# Tuning a nanobody against a FeoA-like domain

The target is a ferrous iron transporter FeoA-like domain-containing protein from Bacillota: MGIPMNKLGRGRSATVLGLTAQGAFRNRLLDLGLVPGTSVERVMTSPAGDPVCYRIRGAMIALRSSDAACVRVQD

The starting binder is a 116-residue nanobody: QLQLVESGGGLVQAGGSMRLSCAASGSISNDVMGWHRQAPGKQRELVAAISKDDTMYDDSVKGRFTISRDNTKNTVYLQMNSLKVEDTAVYYCARIPSVYDPKDYWGQGTQVTVSS

Co-folded model of the target and the binder:
Amino acid sequence: MGIPMNKLGRGRSATVLGLTAQGAFRNRLLDLGLVPGTSVERVMTSPAGDPVCYRIRGAMIALRSSDAACVRVQD
Amino acid sequence: QLQLVESGGGLVQAGGSMRLSCAASGSISNDVMGWHRQAPGKQRELVAAISKDDTMYDDSVKGRFTISRDNTKNTVYLQMNSLKVEDTAVYYCARIPSVYDPKDYWGQGTQVTVSS
């Protein structure tokens, strides 16, 4: 259940459900704070697929849309 | 290793304008770059951010500040108009962390002082 995080609308918040990523890439996403139960907010939109900026626990991170799609969220 | 150097700060009267520059030591064309500020006794706050296709502004500066980027000069700008005393702060340029480089990169900061 849930949606890919790159489908979260600008200005919307959601709770991380889990990651579909594996291995080292999964660990890098976890290191950025994308842990199940964590709230994320999409603060910038890139319709052309450029890095998208999210707010997590008051800190900012940037992800490509394809990387953000590996994060499943409940909005 | 990316280095960021801010310039353009100084003293300005309320109602005035000022343009800050952030020169990067390498390409920033695909990065999300931000301007932050920290007033005395307050936490550092994001003021504006720019990606390849989009900009974002804190509500307190929307309509007064404009962030822009010149990729040929590896430089990010913050045009500040209609300045208020509460805009007084040290302004920092930053590259936002990503999966490719989770480390924050920050400049040394440039002081902006708005007098009444």
């Amino acid at each position: 259940m849930g949606i890919p995080m790159n489908k979260l609308g600008r200005g919307r918040s959601a709770t991380v459900l889990g990651l579909t990523a594996q291995g080292a890439f999964r660990n890098r996403l976890l290191d950025l704070g994308l842990v199940p139960g964590t709230s994320v907010e999409r603060v910038m939109t890139s319709p052309a697929g450029d890095p998208v900026c999210y707010r997590i626990r008051g800190a900012m991170i940037a992800l490509r849309s394809s990387d953000a799609a590996c994060v499943r969220v409940q909005d | 290793q990316l280095q960021l150097v801010e310039s353009g700060g100084g003293l300005v009267q309320a109602g005035g304008s000022m343009r800050l520059s952030c020169a990067a030591s390498g390409s920033i064309s695909n990065d999300v770059m931000g301007w932050h500020r920290q007033a005395p006794g307050k936490q550092r706050e994001l003021v504006a951010a720019i990606s390849k296709d989009d900009t974002m502004y804190d509500d307190s500066v929307k309509g007064r500040f404009t962030i822009s980027r010149d990729n040929t000069k590896n430089t990010v700008y913050l045009q500040m108009n209609s300045l208020k005393v509460e805009d007084t702060a040290v302004y920092y340029c930053a590259r936002i962390p990503s999966v490719y480089d989770p480390k924050d990169y920050w400049g040394q900061g440039t002081q902006v002082t708005v007098s009444s």

The site has a strand face, including target M44, C53 and M60 to A62, bordered by a loop running from S46 to P51. A helix contributes hydrophobic F25, L29 and L32 alongside charged R28 and D31, and target R10, R64 and D67 add further charges.

At the outset, binder CDR3 lays I96 across target M60 to A62, pairs its P97 backbone with that of A62, sets V99 against the helix and rests Y100 on R64. Binder V32, L46 and M56 lie along the strand face, while binder D53 hydrogen-bonds to target S46.

Numbering is sequential along each chain and follows no antibody scheme. All structures and binding effects here are computed, not measured. Each step changes the parent sequence, meaning the best design up to that point.

## 1. S98->T/P102->L

For S98->T/P102->L, the predicted effect on binding is favorable. Binder P102 only grazes target L32, whereas leucine packs against D31 and L32, and T98 settles onto target A62. Binder D54 also gains hydrogen bonds to the target loop. Fuller nonpolar contact probably helps, though neither change is tested alone. Both enter the parent sequence.

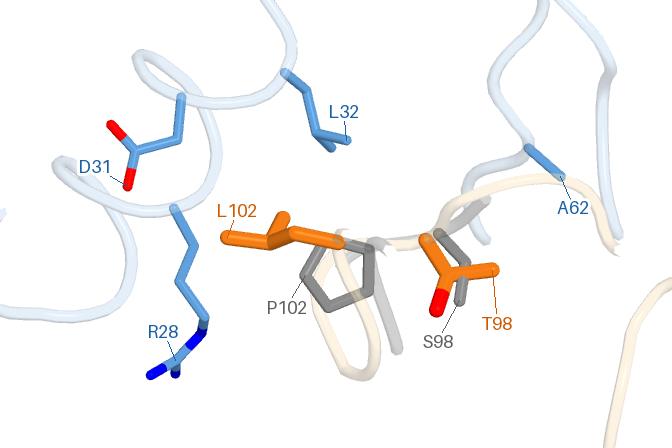
S98->T/P102->L near target R28, D31, L32 and A62, with old side chains gray, new ones orange and target residues blue. Only one of the repeated predictions is pictured each time, with dashes for its possible hydrogen bonds; the text goes by what most predictions agree on, which may be fewer bonds.

## 2. D104->S

With D104->S in place, the target is predicted to be engaged about as well as by the parent sequence. Neither side chain makes a lasting target contact from this CDR3 position, which fits the indifference. The change is not kept.

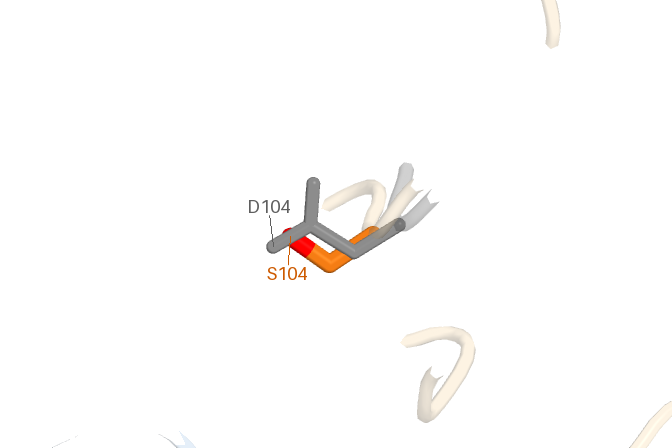
D104->S, with no target residue near enough to draw.

## 3. I96->V

The prediction for I96->V is that it does little to binding. Valine, one carbon shorter, still covers target M60, I61 and A62. The pose shifts, bringing binder D54 onto target M44 and T45 while binder L46 and S51 lose contacts, so gains and losses may cancel. I96 stays.

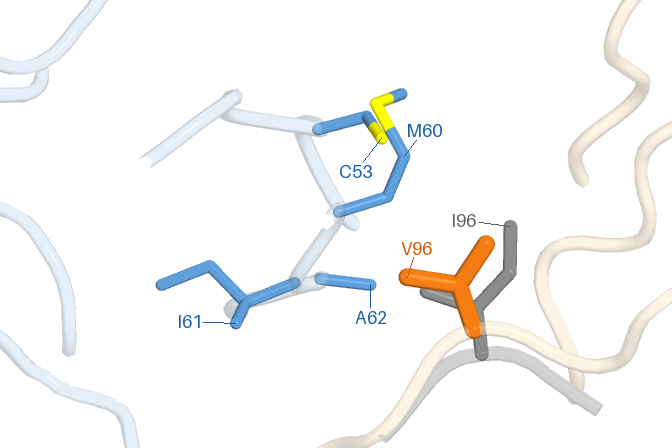
I96->V beside target C53, M60, I61 and A62.

## 4. Y100->E

Variant Y100->E shows a gain in computed affinity. In the parent sequence, the tyrosine only brushes target R64 and D67. Glutamate forms a salt bridge with R64, and its backbone hydrogen-bonds to target R28. These apparently outweigh the cost of sitting near the like-charged D67. E100 is carried forward.

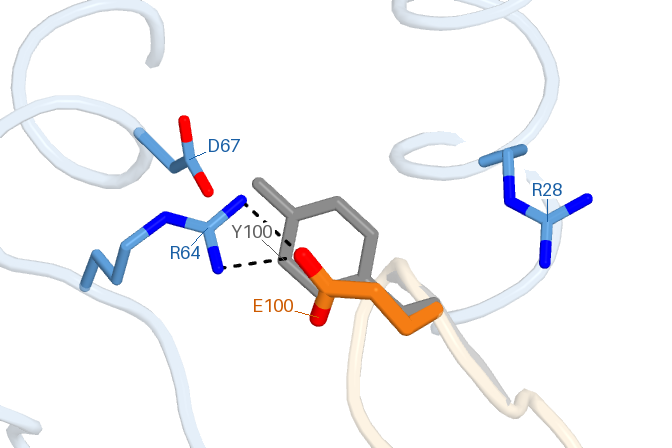
Y100->E among target R28, R64 and D67.

## 5. T55->F/M56->L

Against the parent sequence, T55->F/M56->L is predicted to bind more weakly. Binder M56 spans target M44, S46, P51 and C53; leucine keeps M44 but trades the rest for V43 and M60. F55 gains a backbone hydrogen bond to target R10, while binder D54 loses its bond to A48. A looser hold on the target loop may be the cost, and the pair is dropped.

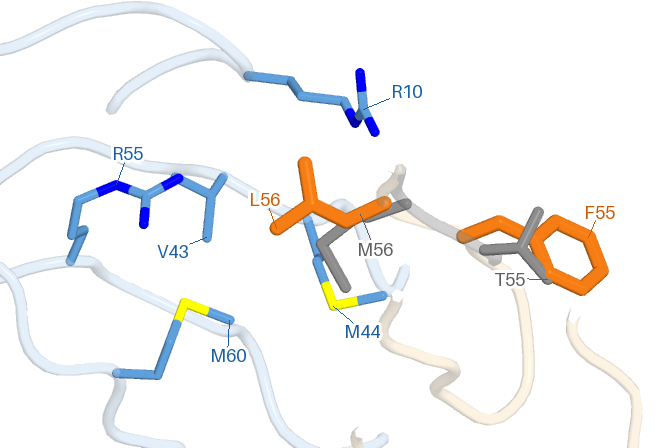
T55->F/M56->L near target R10, V43, M44, R55 and M60, with the old binder overlaid on the new pose.

## 6. D101->Q

Given D101->Q, binding is expected to improve. The aspartate barely reaches target R28 and glutamine holds no steady contact, so the contacts do not explain the gain. Elsewhere, binder K62 approaches the like-charged target R10, hardly an obvious benefit. Q101 joins the parent sequence.

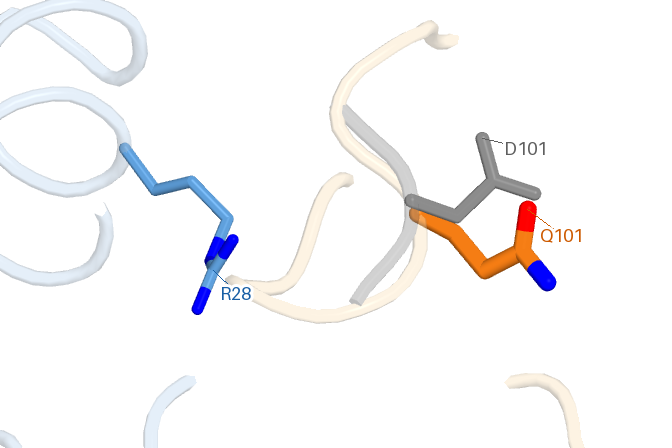
D101->Q near target R28.

## 7. D104->S

For D104->S, now alongside E100 and Q101, the computed verdict is neutral. Binder position 104 still has no persistent partner on the target with either residue, and the parent sequence stands.

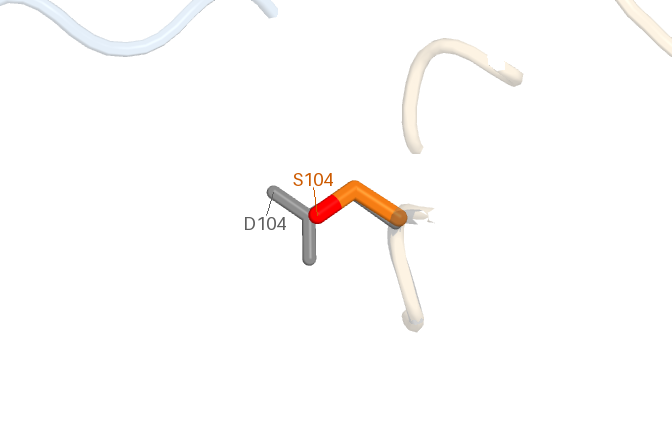
D104->S, with no target residue within drawing range.

## 8. S51->G/P97->R

With S51->G/P97->R in place, modelled binding is far worse than for the parent sequence. Glycine gives up the serine's contact with target P51, and binder D54 loses its bond to target A48. R97 keeps the backbone pairing with target A62 and even adds contact with L32 and I61. Losing a proline and gaining a glycine may leave the binder's loops too flexible, but the two effects cannot be separated. Neither change is kept.

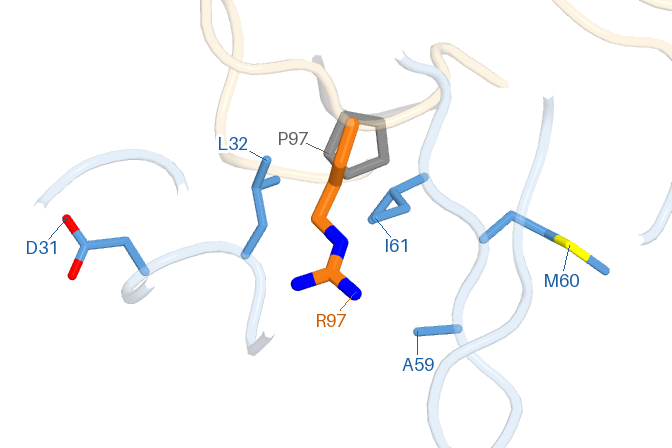
P97->R beside target D31, L32, A59, M60 and I61.

## 9. D54->M/M56->F

The prediction for D54->M/M56->F is sharply reduced binding. M54 touches target A48 but does not replace the aspartate's hydrogen bond to that backbone. F56 lies on target S46, D50 and P51, abandoning M44, T45 and C53. A rigid ring seems less able than flexible methionine to span strand and loop together. The pair is discarded.

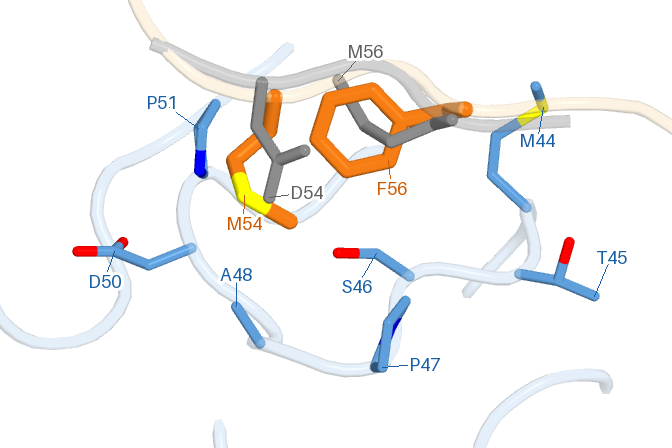
D54->M/M56->F along target M44 to A48, D50 and P51.

## 10. S51->F/M56->F

Variant S51->F/M56->F shows a large loss in computed affinity. Binder F51 covers target S46 and P51, both previously touched by M56, while F56 moves to target V43, M44 and R55. The pose shifts, taking binder V32 off target A62 and binder L46 off M44 and C53, though D54 gains a salt bridge to target R10. The two rings probably crowd this surface, and the parent sequence is retained.

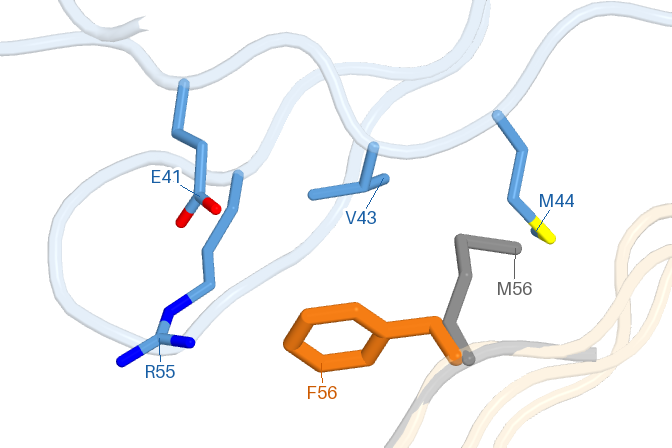
M56->F near target E41, V43, M44 and R55, with the old binder overlaid on the new pose.

## 11. D31->S/D54->S

Against the parent sequence, D31->S/D54->S is predicted to bind more strongly. Binder position 31 has no steady contact before or after. At 54, serine exchanges the aspartate's contacts with target S46 and A48 for a hydrogen bond to the D50 backbone. Removing negative charge near that acidic residue may help, although neither change is isolated. Both are carried forward.

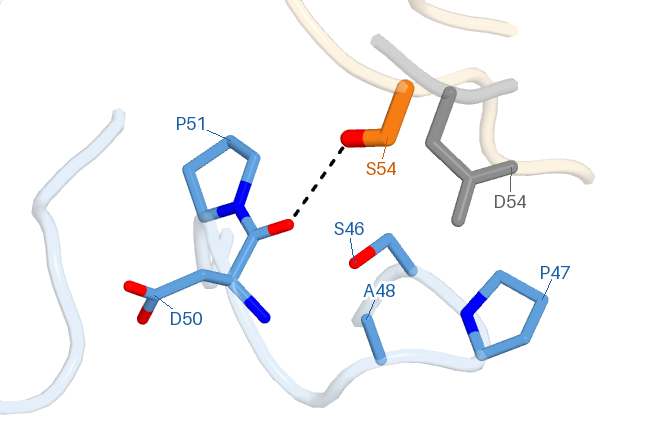
D54->S beside target S46, P47, A48, D50 and P51.

## 12. T98->P/V99->I

Given T98->P/V99->I, binding is expected to be greatly diminished. In the parent sequence, T98 rests on target A62, and V99 meets F25 and L29 while its backbone bonds to R28. The variant cannot be placed reliably, so its contacts are unknown. A second proline directly after P97 might distort CDR3, but that is conjecture. Both changes are dropped.

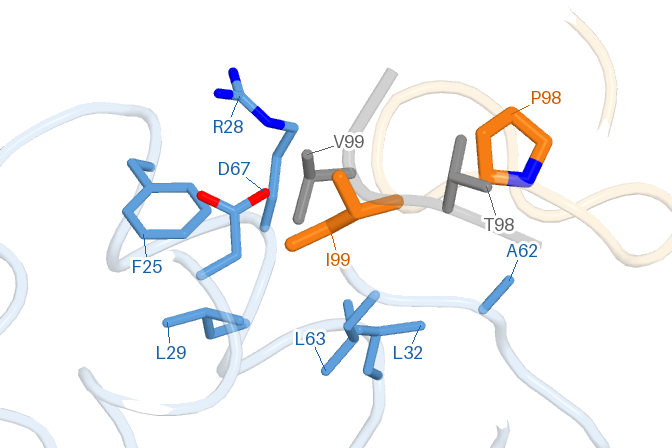
T98->P/V99->I with target F25, R28, L29, L32, A62, L63 and D67.

## 13. S54->R/D104->S

For S54->R/D104->S, the predicted verdict is favorable. Arginine gives up the serine's hydrogen bond and lays its long side chain against target S46, A48 and P51, as binder M56 releases S46. Binder S104 has no steady contact and is neutral alone in steps 2 and 7, so arginine is the likelier contributor. Both enter the parent sequence.

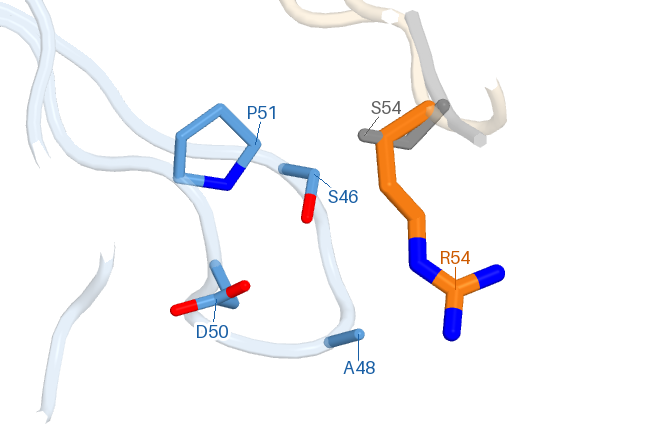
S54->R beside target S46, A48, D50 and P51.

## 14. V99->K/L102->H

With V99->K/L102->H in place, the target is predicted to be held far less well. K99 keeps contact with target F25 and forms a salt bridge with D67. Histidine, however, only skims target L32, where leucine covers R28, D31 and L32. Making this helix-facing patch polar plausibly costs more than the salt bridge returns. Neither change is kept.

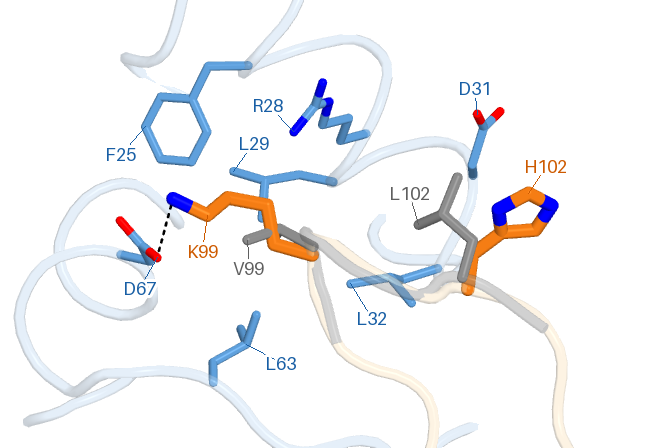
V99->K/L102->H among target F25, R28, L29, D31, L32, L63 and D67.

## 15. S51->I/L102->Y

The prediction for S51->I/L102->Y is much reduced binding. Tyrosine loses most of the leucine's contact with the target helix. Binder I51 still meets target P51, but R54 swaps its loop packing for a salt bridge and hydrogen bond with target D50. Either disturbance could be responsible, and the parent sequence stands.

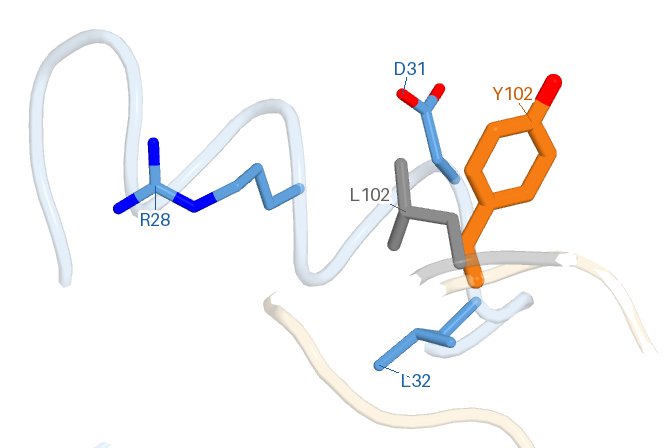
L102->Y beside target R28, D31 and L32.

## 16. M56->G/Y57->R

Variant M56->G/Y57->R shows a loss in computed affinity. Glycine has no side chain to replace the methionine's packing against target M44, T45 and P51, and binder R54 also loses S46 and P51. Position 57 only grazes target M44 either way, which points toward the missing methionine. The pair is dropped.

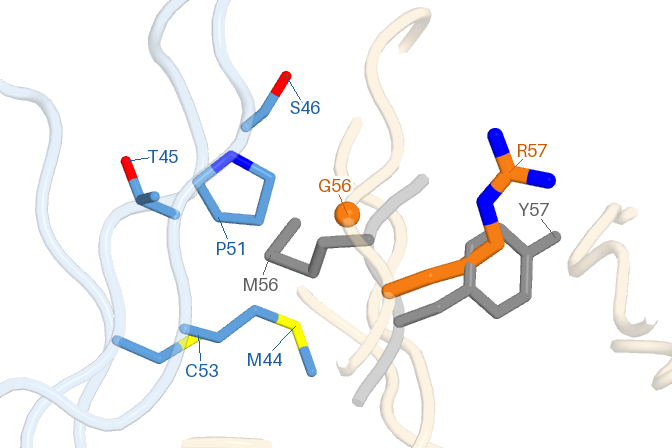
M56->G/Y57->R near target M44, T45, S46, P51 and C53.

## 17. L102->D

Against the parent sequence, L102->D is predicted to be weaker. Packing against target R28, D31 and L32 disappears, and the new carboxylate sits near target D31, where repulsion is likely. This single change directly supports a preference for leucine over an acid here. L102 stays.

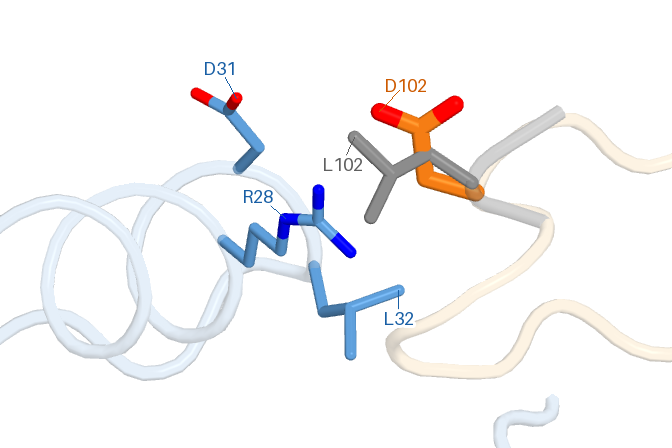
L102->D beside target R28, D31 and L32.

## 18. M56->Y/D58->I

Given M56->Y/D58->I, much poorer binding is expected. Tyrosine leaves target M44 and T45 for the loop, touching P47 and P51 and hydrogen-bonding to the D50 and P51 backbones. Binder R54 loses its packing there, while position 58 remains marginal. The new bonds apparently cannot repay the lost packing, and neither change is kept.

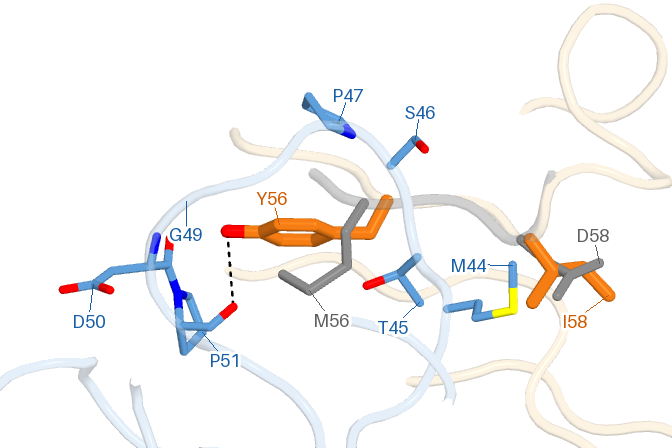
M56->Y/D58->I along target M44 to P47 and G49 to P51.

## 19. V32->Y

For V32->Y, the computed verdict is strongly unfavorable. This CDR1 tyrosine keeps target A62 and adds P51, while binder R54 loses target A48. Such modest differences do not explain so large a drop, though the ring may be too bulky for the space. V32 stays.

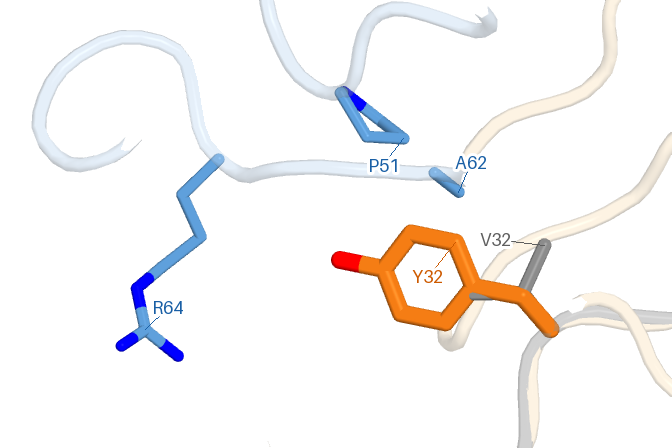
V32->Y near target P51, A62 and R64.

## The resulting design

The best design comes from step 13 and is predicted to bind far better than the start. It carries D31->S/D54->R/S98->T/Y100->E/D101->Q/P102->L/D104->S.

Its sequence is: QLQLVESGGGLVQAGGSMRLSCAASGSISNSVMGWHRQAPGKQRELVAAISKDRTMYDDSVKGRFTISRDNTKNTVYLQMNSLKVEDTAVYYCARIPTVEQLKSYWGQGTQVTVSS

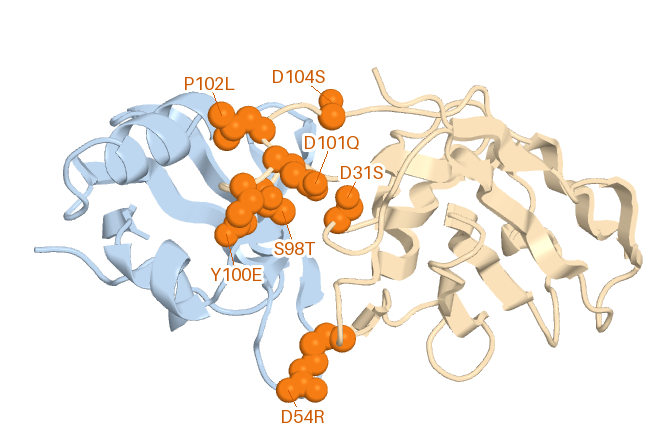
The final complex, with the target pale blue, the binder pale orange and side chains that differ from the start as orange spheres.

## What this target wants

The predictions favor a CDR3 that grips both strand and helix. Binder position 96 takes isoleucine or valine over target M60 to A62, P97 pairs with the A62 backbone, and T98 packs alongside. Aliphatic V99 and L102 suit the helix, and glutamate at 100 complements target R64.

On the other side, they favor flexible methionine at binder 56, bridging target M44 and P51, and arginine at 54 along the target loop. Binder V32 and S51 appear best left small. Framework L46 packs against target M44 and C53, and D59 pairs with target R10, though neither is varied. Binder Q101 is favored without an evident contact.

The predictions argue against aspartate at 102 and tyrosine at 32. Less directly, because the evidence comes from paired changes, they discourage replacing M56, especially with a ring, putting glycine or bulky residues at 51, histidine or tyrosine at 102 or lysine at 99, and removing the proline at 97 or adding one at 98. Here a new hydrogen bond or salt bridge often fails to compensate for lost nonpolar packing.